# Substitutions in a minibinder against a Phycisphaerales phage head-tail adaptor

The binder covers a face of the target made of β-strands, neighbouring loops and a short helix, where exposed hydrophobic side chains lie among charged ones. The target is a phage head-tail adaptor from a Phycisphaerales bacterium, and the binder is a helical protein of 87 residues. All structures and outcomes here come from computation, and no affinity has been measured.

Target sequence: MRAGKLRHRIELQSVGRAKADDGQSIETFTTYATVWADIKPMRGAEAIEAQQQSGQNWFKITVRYNASINIKDRIAFKSRVFEVNYALDFEERKIFQELTCTEIV

Starting binder: SKKKEKKIKEIRKYIRELRKEDSDAAWLAIVMLQIVIDYIKGNGNYEFLIKNAKLVLKILKALEDSEIARKAAKIAEKFLKEIEKKQ

In silico complex, binder last:
């Protein structure tokens, strides 16, 4: 039943670079997969303190295993964007991955 | 080697126990333990492992009222000392 918890549709994106009209180098993002995910913020009084000290909002985003996911990939969900910091595949079972992410605001 | 495999098995047993906890401290402890496993197996590069261990340690120190977090912080500090000695 763990698949039933993956209720949000997200885009997995790789990062590239391009030139803007003014000549500045800008990051570009290319969607390479659209998948179901669970999105859980780090919560509680202890978590709020940790997030304030780090200056970033932390999320656990769970997806089905995908060998193409890399650190520094982006996740797009509606108008929200997250950066993937670490990917955890419990016991290397290759069923689900838990992604430690920060929201880019 | 059999020594590395035994250590990884011990760490995975602890991770299974931590997954029974539904707390941010347990989640971060699991991430730190997985970083250690990746190091033992030679997965990823040292810079990536150091960066993530330091990030997790910073958050674990903010959770100092949690015994799980305090234990995981000690693991992270030991890991960082060991990886620095190899440099």
């Amino acid at each position: 039943m763990r698949a039933g918890k993956l209720r949000h549709r997200i885009e997995l994106q790789s990062v590239g670079r391009a030139k803007a009209d003014d000549g500045q180098s800008i990051e570009t993002f290319t969607t390479y997969a659209t998948v179901w995910a669970d999105i859980k913020p780090m919560r509680g009084a202890e978590a709020i303190e940790a997030q304030q000290q780090s200056g970033q909002n932390w999320f656990k985003i769970t997806v089905r295993y995908n060998a193409s996911i890399n650190i520094k990939d982006r996740i797009a969900f509606k108008s929200r964007v997250f950066e993937v910091n670490y990917a955890l595949d419990f016991e290397e079972r290759k069923i689900f991955q838990e992604l430690t992410c920060t929201e880019i605001v | 080697s059999k020594k590395k495999e035994k250590k990884i098995k011990e760490i995975r047993k602890y991770i299974r126990e931590l997954r029974k906890e539904d707390s941010d401290a347990a989640w971060l402890a699991i991430v730190m333990l997985q970083i250690v496993i990746d190091y033992i197996k030679g997965n990823g590069n040292y810079e990536f492992l150091i960066k993530n261990a330091k990030l997790v340690l910073k958050i674990l120190k903010a959770l100092e009222d949690s015994e799980i977090a305090r234990k995981a912080a000690k693991i992270a500090e030991k890991f960082l000392k060991e990886i620095e000695k190899k440099q």

Initially, binder helix 1 meets target Phe90 and nearby glutamates, helix 2 crosses target Met42, Tyr86 and Leu88, and helix 3 reaches target Trp58 and Ile71. Substitutions are always in the binder. Each variant is built on and compared with the reference, the best design up to that point.

## R16Q, V31P and K58T

Compared with the reference, R16Q with V31P and K58T is predicted to reduce affinity. No reliable pose emerges. In the reference, binder Arg16 pairs with target Glu91, Val31 rests on target Tyr86, and Lys58 only grazes the target. Proline probably disrupts helix 2, although its effect is not isolated. The reference is unchanged.

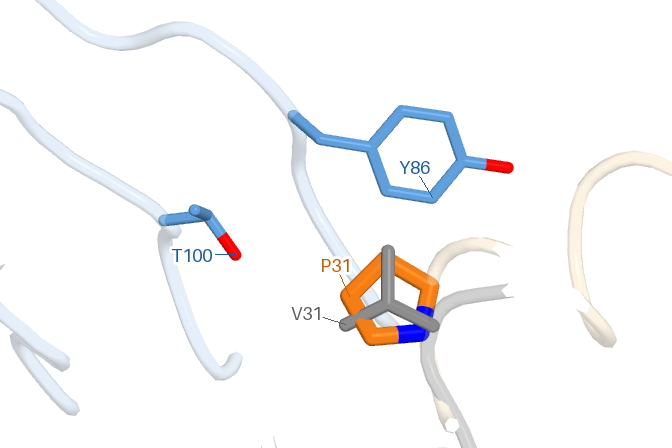
V31P laid onto the earlier pose near target Tyr86 and Thr100, with the old side chain gray, the new one orange and target residues blue. Only one of the repeated predictions is pictured each time, with dashes for its possible hydrogen bonds; the text goes by what most predictions agree on, which may be fewer bonds.

## L63I

Against the reference, L63I likely ties on binding and is not retained. This binder loop residue leaves target Glu46 and just brushes target Ala50, while binder Leu28 gains contact with target Trp58. The small changes may offset each other.

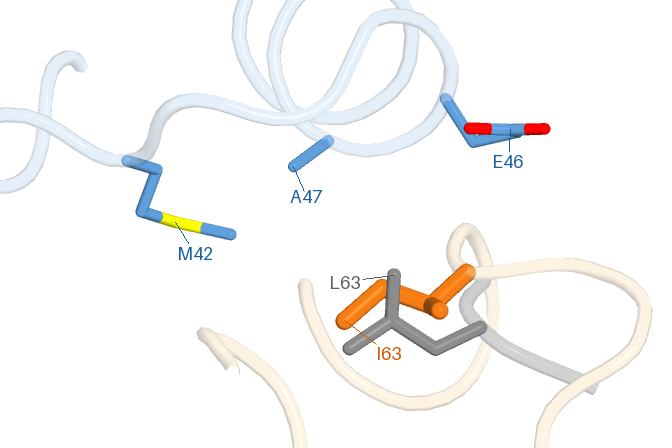
L63I with target Met42, Glu46 and Ala47.

## W27F

Swap in W27F and the design becomes a stronger predicted binder. Both rings, projecting from helix 2, contact target Met42 and Lys60, but phenylalanine exchanges target Phe59 and Thr100 for Leu88 and Glu98. Binder Ile30 also reaches target Leu88, suggesting that the smaller ring lets the helix settle against the strands. W27F enters the reference.

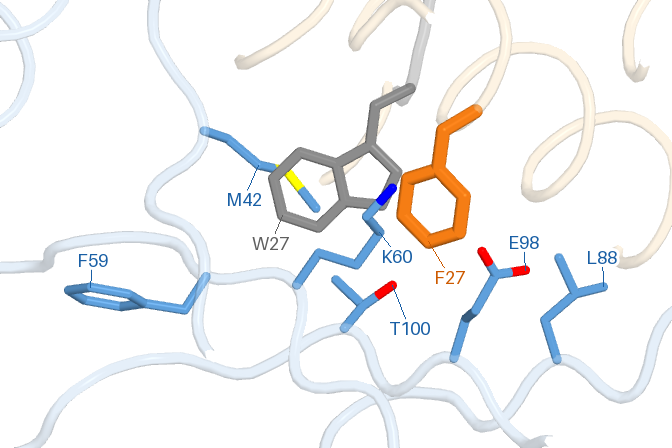
W27F with target Met42, Phe59, Lys60, Leu88, Glu98 and Thr100.

## R19V, L28V and I59L

With R19V, L28V and I59L, binding would probably be compromised. Binder Val19 loses the arginine's packing on target Phe90 and its salt bridge to target Glu98, and Val28 scarcely reaches target Met42. Binder Leu59 keeps target Trp58 and adds Met42, which apparently does not compensate for the shortened side chains. None is kept.

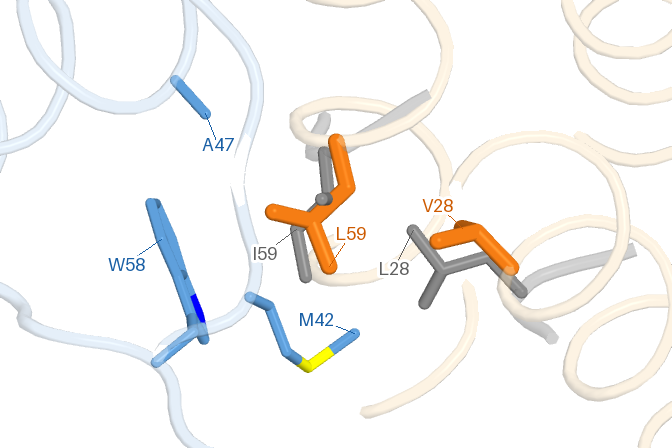
I59L and L28V with target Met42, Ala47 and Trp58.

## I59M

In prediction, the I59M form performs better than the reference and replaces it. Both side chains pack from helix 3 onto target Trp58, but binder Phe27 and Val31 now also touch target Thr100. Flexible, unbranched methionine may allow its neighbours to seat more closely.

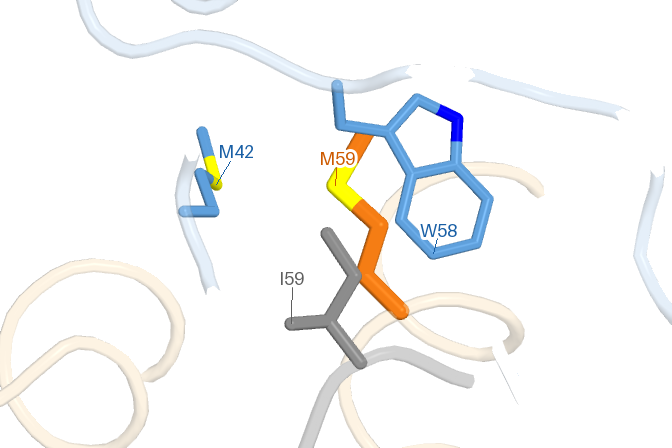
I59M with target Met42 and Trp58.

## R12S, D38M and A62G

All told, the R12S, D38M and A62G variant is expected to bind far more weakly. It yields no dependable pose and is discarded. The substitutions remove the groups through which binder Arg12 pairs with target Glu92 and binder Asp38 hydrogen-bonds to target Tyr86. Binder Ala62 has no stable target contact, but glycine could loosen helix 3.

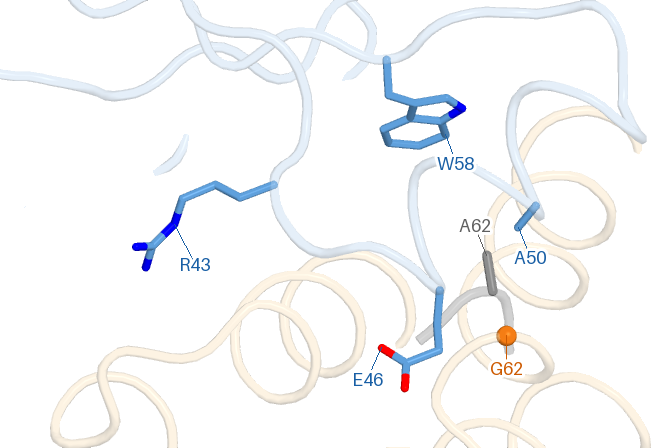
A62G with target Arg43, Glu46, Ala50 and Trp58.

## F27Y and F48Y

Together, F27Y and F48Y are predicted to enhance affinity, and both are carried forward. Binder Tyr27 keeps most of the ring's packing and hydrogen-bonds to the side chain and backbone of target Thr100. Binder residue 48, in helix 3, moves from target Ile71 and Tyr86 to Lys72. Either new hydroxyl could suit its partly polar surroundings, and this variant cannot separate them.

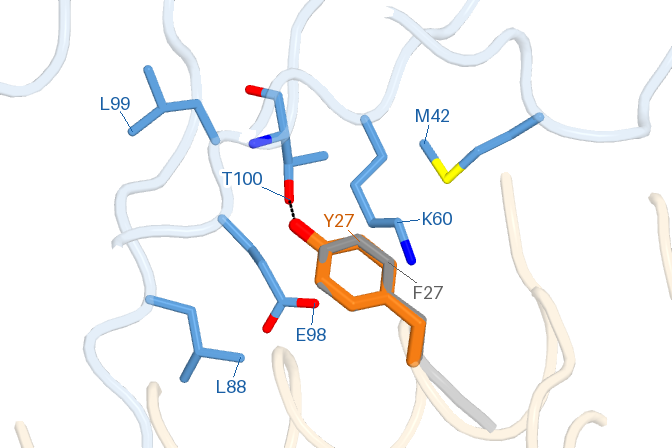
F27Y with target Met42, Lys60, Leu88, Glu98, Leu99 and Thr100.

## R16Q, L28G and Q34S

Against the reference, R16Q with L28G and Q34S likely loses by a wide margin, so the reference stands. Binder Gln16 and Gly28 give up target Glu91 and Met42, respectively. Binder Ser34 keeps target Tyr86, adding a backbone hydrogen bond, but no longer reaches target Leu88, and neither does binder Ile30. Thinner packing along helix 2 is a plausible cause.

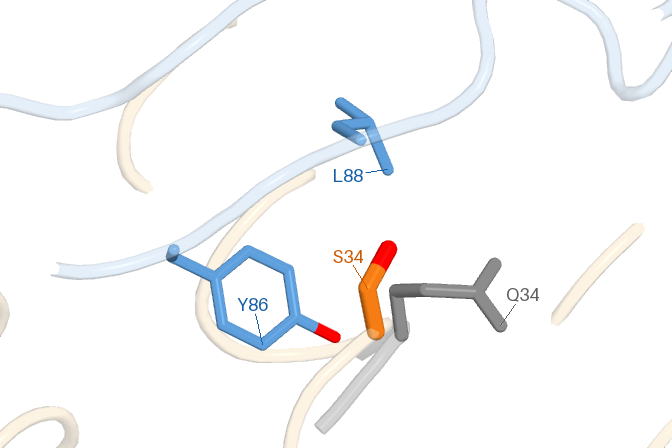
Q34S with target Tyr86 and Leu88.

## N52Y and K58V

Swap in N52Y and K58V and the predicted result is a weaker binder, which is set aside. In helix 3, residue 52 trades a hydrogen bond to the backbone of target Asn85 for packing on target Ile71 and Asn85. Binder Val58 touches target Trp58, as the lysine does. These contacts do not clearly explain the loss, though tyrosine may be too bulky here.

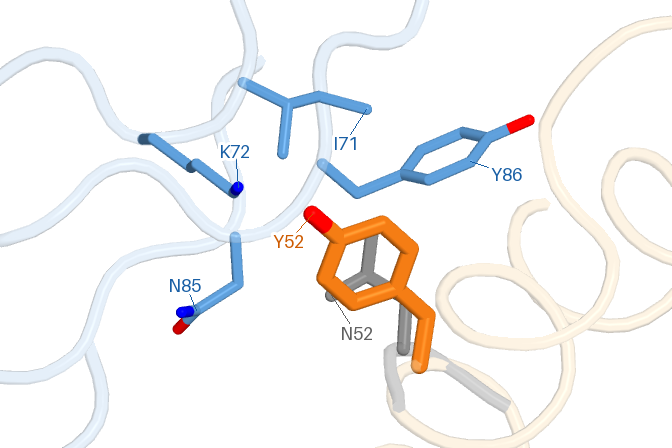
N52Y with target Ile71, Lys72, Asn85 and Tyr86.

## N52A and L63M

With N52A and L63M, binding would probably be improved, and both join the reference. Binder Ala52 only skims target Asn85 and Tyr86, so the asparagine's hydrogen bond appears dispensable. Binder residue 63 shifts from target Arg43 to Gly44. Alanine may ease crowding or stabilize helix 3, but the methionine could equally be responsible.

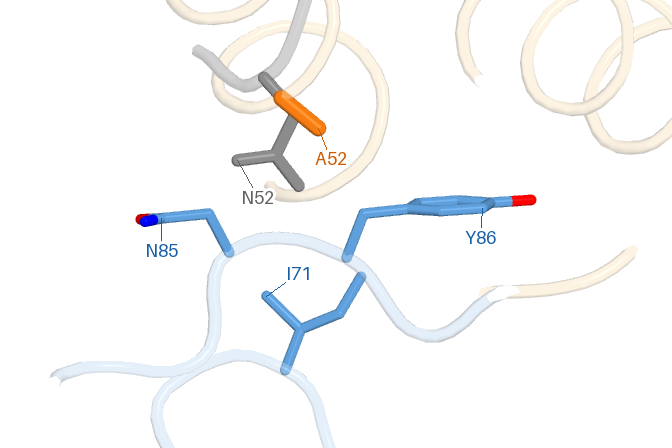
N52A with target Ile71, Asn85 and Tyr86.

## Y27F

In prediction, the Y27F form performs on a par with the reference, which keeps its tyrosine. Hydrogen bonds to target Glu98 and Thr100 disappear, while the ring still packs on target Met42, Lys60, Leu88 and Glu98. The hydroxyl seems to add little, perhaps because its bonds merely replace those to water.

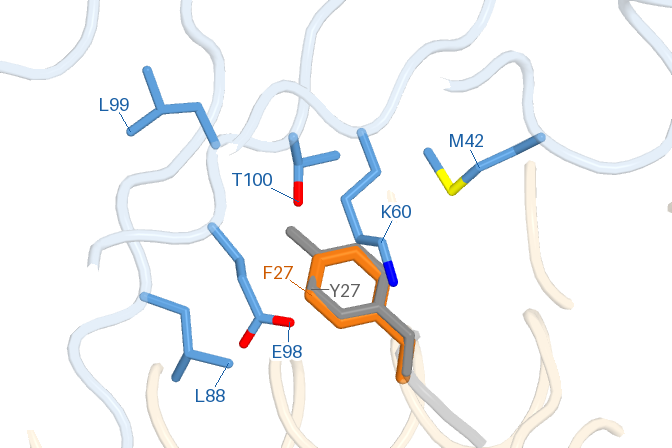
Y27F with target Met42, Lys60, Leu88, Glu98, Leu99 and Thr100.

## R19Q, L55I and K58V

All told, the R19Q, L55I and K58V variant is expected to bind more weakly and is dropped. Binder Gln19 still lies on target Phe90 but cannot form the salt bridge to target Glu98. Binder Ile55 and Val58 keep their contacts with target Asn85 and Trp58, respectively. The lost charge may matter, as may two β-branched residues, which are less favorable in a helix.

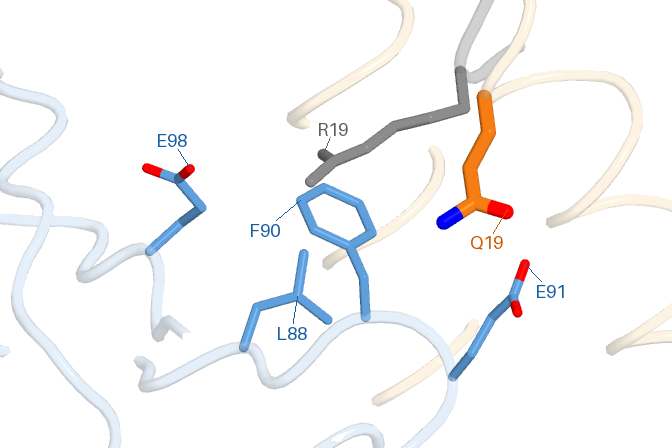
R19Q with target Leu88, Phe90, Glu91 and Glu98.

## Y48K, K51F and A62L

Combined, Y48K, K51F and A62L are predicted to enhance affinity, and all enter the reference. Binder Lys48 keeps target Ile71 but releases Lys72. Binder Phe51 packs on both, replacing a lysine that sat near the like charge of target Lys72. Binder Leu62 extends its contact from target Trp58 to Ala50 and Gln53. The pose shifts, bringing binder Asp24 to target Gly44 and Ala47. Fuller hydrophobic packing along helix 3 plausibly helps, though no substitution is isolated.

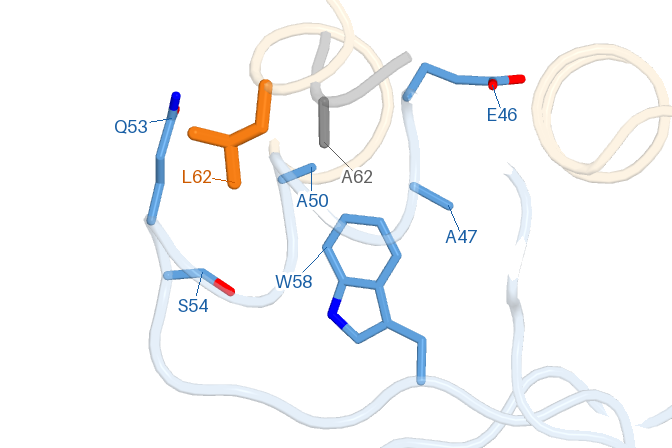
A62L with target Glu46, Ala47, Ala50, Gln53, Ser54 and Trp58.

## D24Y

Against the reference, D24Y likely loses on binding and is not adopted. Binder Asp24, in helix 2, hydrogen-bonds to the backbone of target Arg43 and Gly44. Tyrosine bonds instead to the backbone of target Pro41, and binder Leu28 loses target Met42. A compact carboxylate probably fits this loop better than a bulky ring.

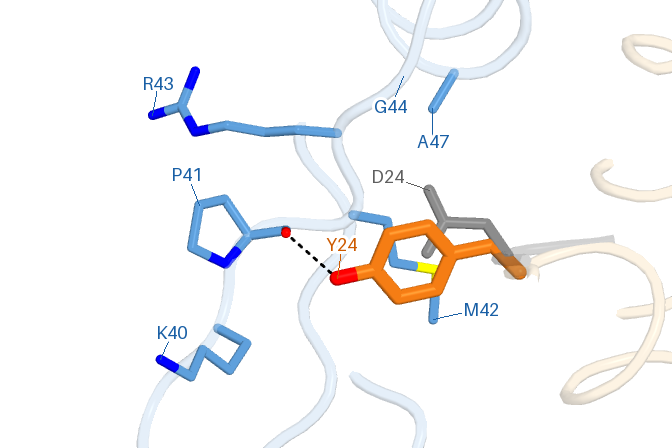
D24Y with target Lys40, Pro41, Met42, Arg43, Gly44 and Ala47.

## Y27F in the shifted pose

Swap in Y27F here and the design is predicted to bind just like the reference, which stays as it is. The hydrogen bonds to target Glu98 and Thr100 are lost, along with packing on Thr100, while the other ring contacts persist. Again the ring appears to matter more than its hydroxyl.

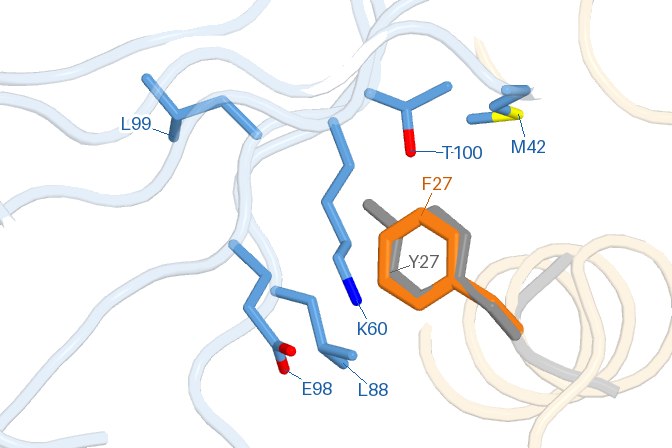
Y27F with target Met42, Lys60, Leu88, Glu98, Leu99 and Thr100.

## R19F and D38W

With R19F and D38W, binding would probably be severely compromised, and neither is kept. Binder Phe19 retains target Phe90 but loses the salt bridge to target Glu98. Binder Trp38 still hydrogen-bonds to target Tyr86 and removes a like-charge pairing with target Glu92, yet binder Val31 and Gln34 lose their links to target Leu88 and Glu92, respectively. The missing salt bridge and displacement of helix 2 by the indole may both contribute.

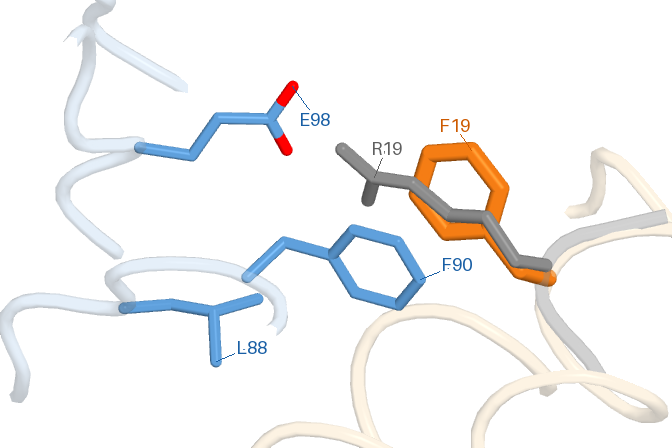
R19F with target Leu88, Phe90 and Glu98.

## Final design

The best design is the reference established by Y48K, K51F and A62L. It differs from the start by W27Y, F48K, K51F, N52A, I59M, A62L and L63M. Its interface is modelled with confidence, and its predicted binding is far better than that of the starting binder.

Final binder: SKKKEKKIKEIRKYIRELRKEDSDAAYLAIVMLQIVIDYIKGNGNYEKLIFAAKLVLKMLKLMEDSEIARKAAKIAEKFLKEIEKKQ

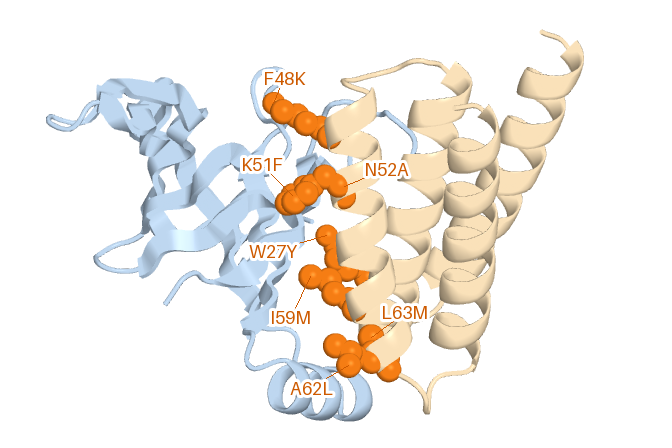
The final complex, with the target pale blue, the binder pale orange and side chains that differ from the start as orange spheres.

## What the predictions favor on this target

At the centre, the predictions favor a single aromatic ring at binder position 27, against target Met42, Lys60, Leu88 and Glu98. Phenylalanine and tyrosine serve equally, and phenylalanine outperforms tryptophan. Binder Asp24 suits the backbone of target Arg43 and Gly44, and Met59 is preferred to isoleucine against target Trp58.

Evidence elsewhere comes from combined substitutions. It supports hydrophobic side chains at binder positions 51 and 62, covering target Ile71 and Trp58 respectively, with a small residue at 52. Binder Leu28, Val31 and Gln34 maintain packing across target Met42, Tyr86 and Leu88. At the acidic edge, binder Arg12 and Arg19 pair with target Glu92 and Glu98, and every variant lacking Arg19 is predicted to bind more weakly.

The predictions argue against tyrosine at binder position 24. Less directly, they disfavor neutralizing the helix 1 arginines, shortening Leu28, replacing Asp38 with a large hydrophobic residue, putting β-branched residues at 58, and introducing proline or glycine into the contacting helices.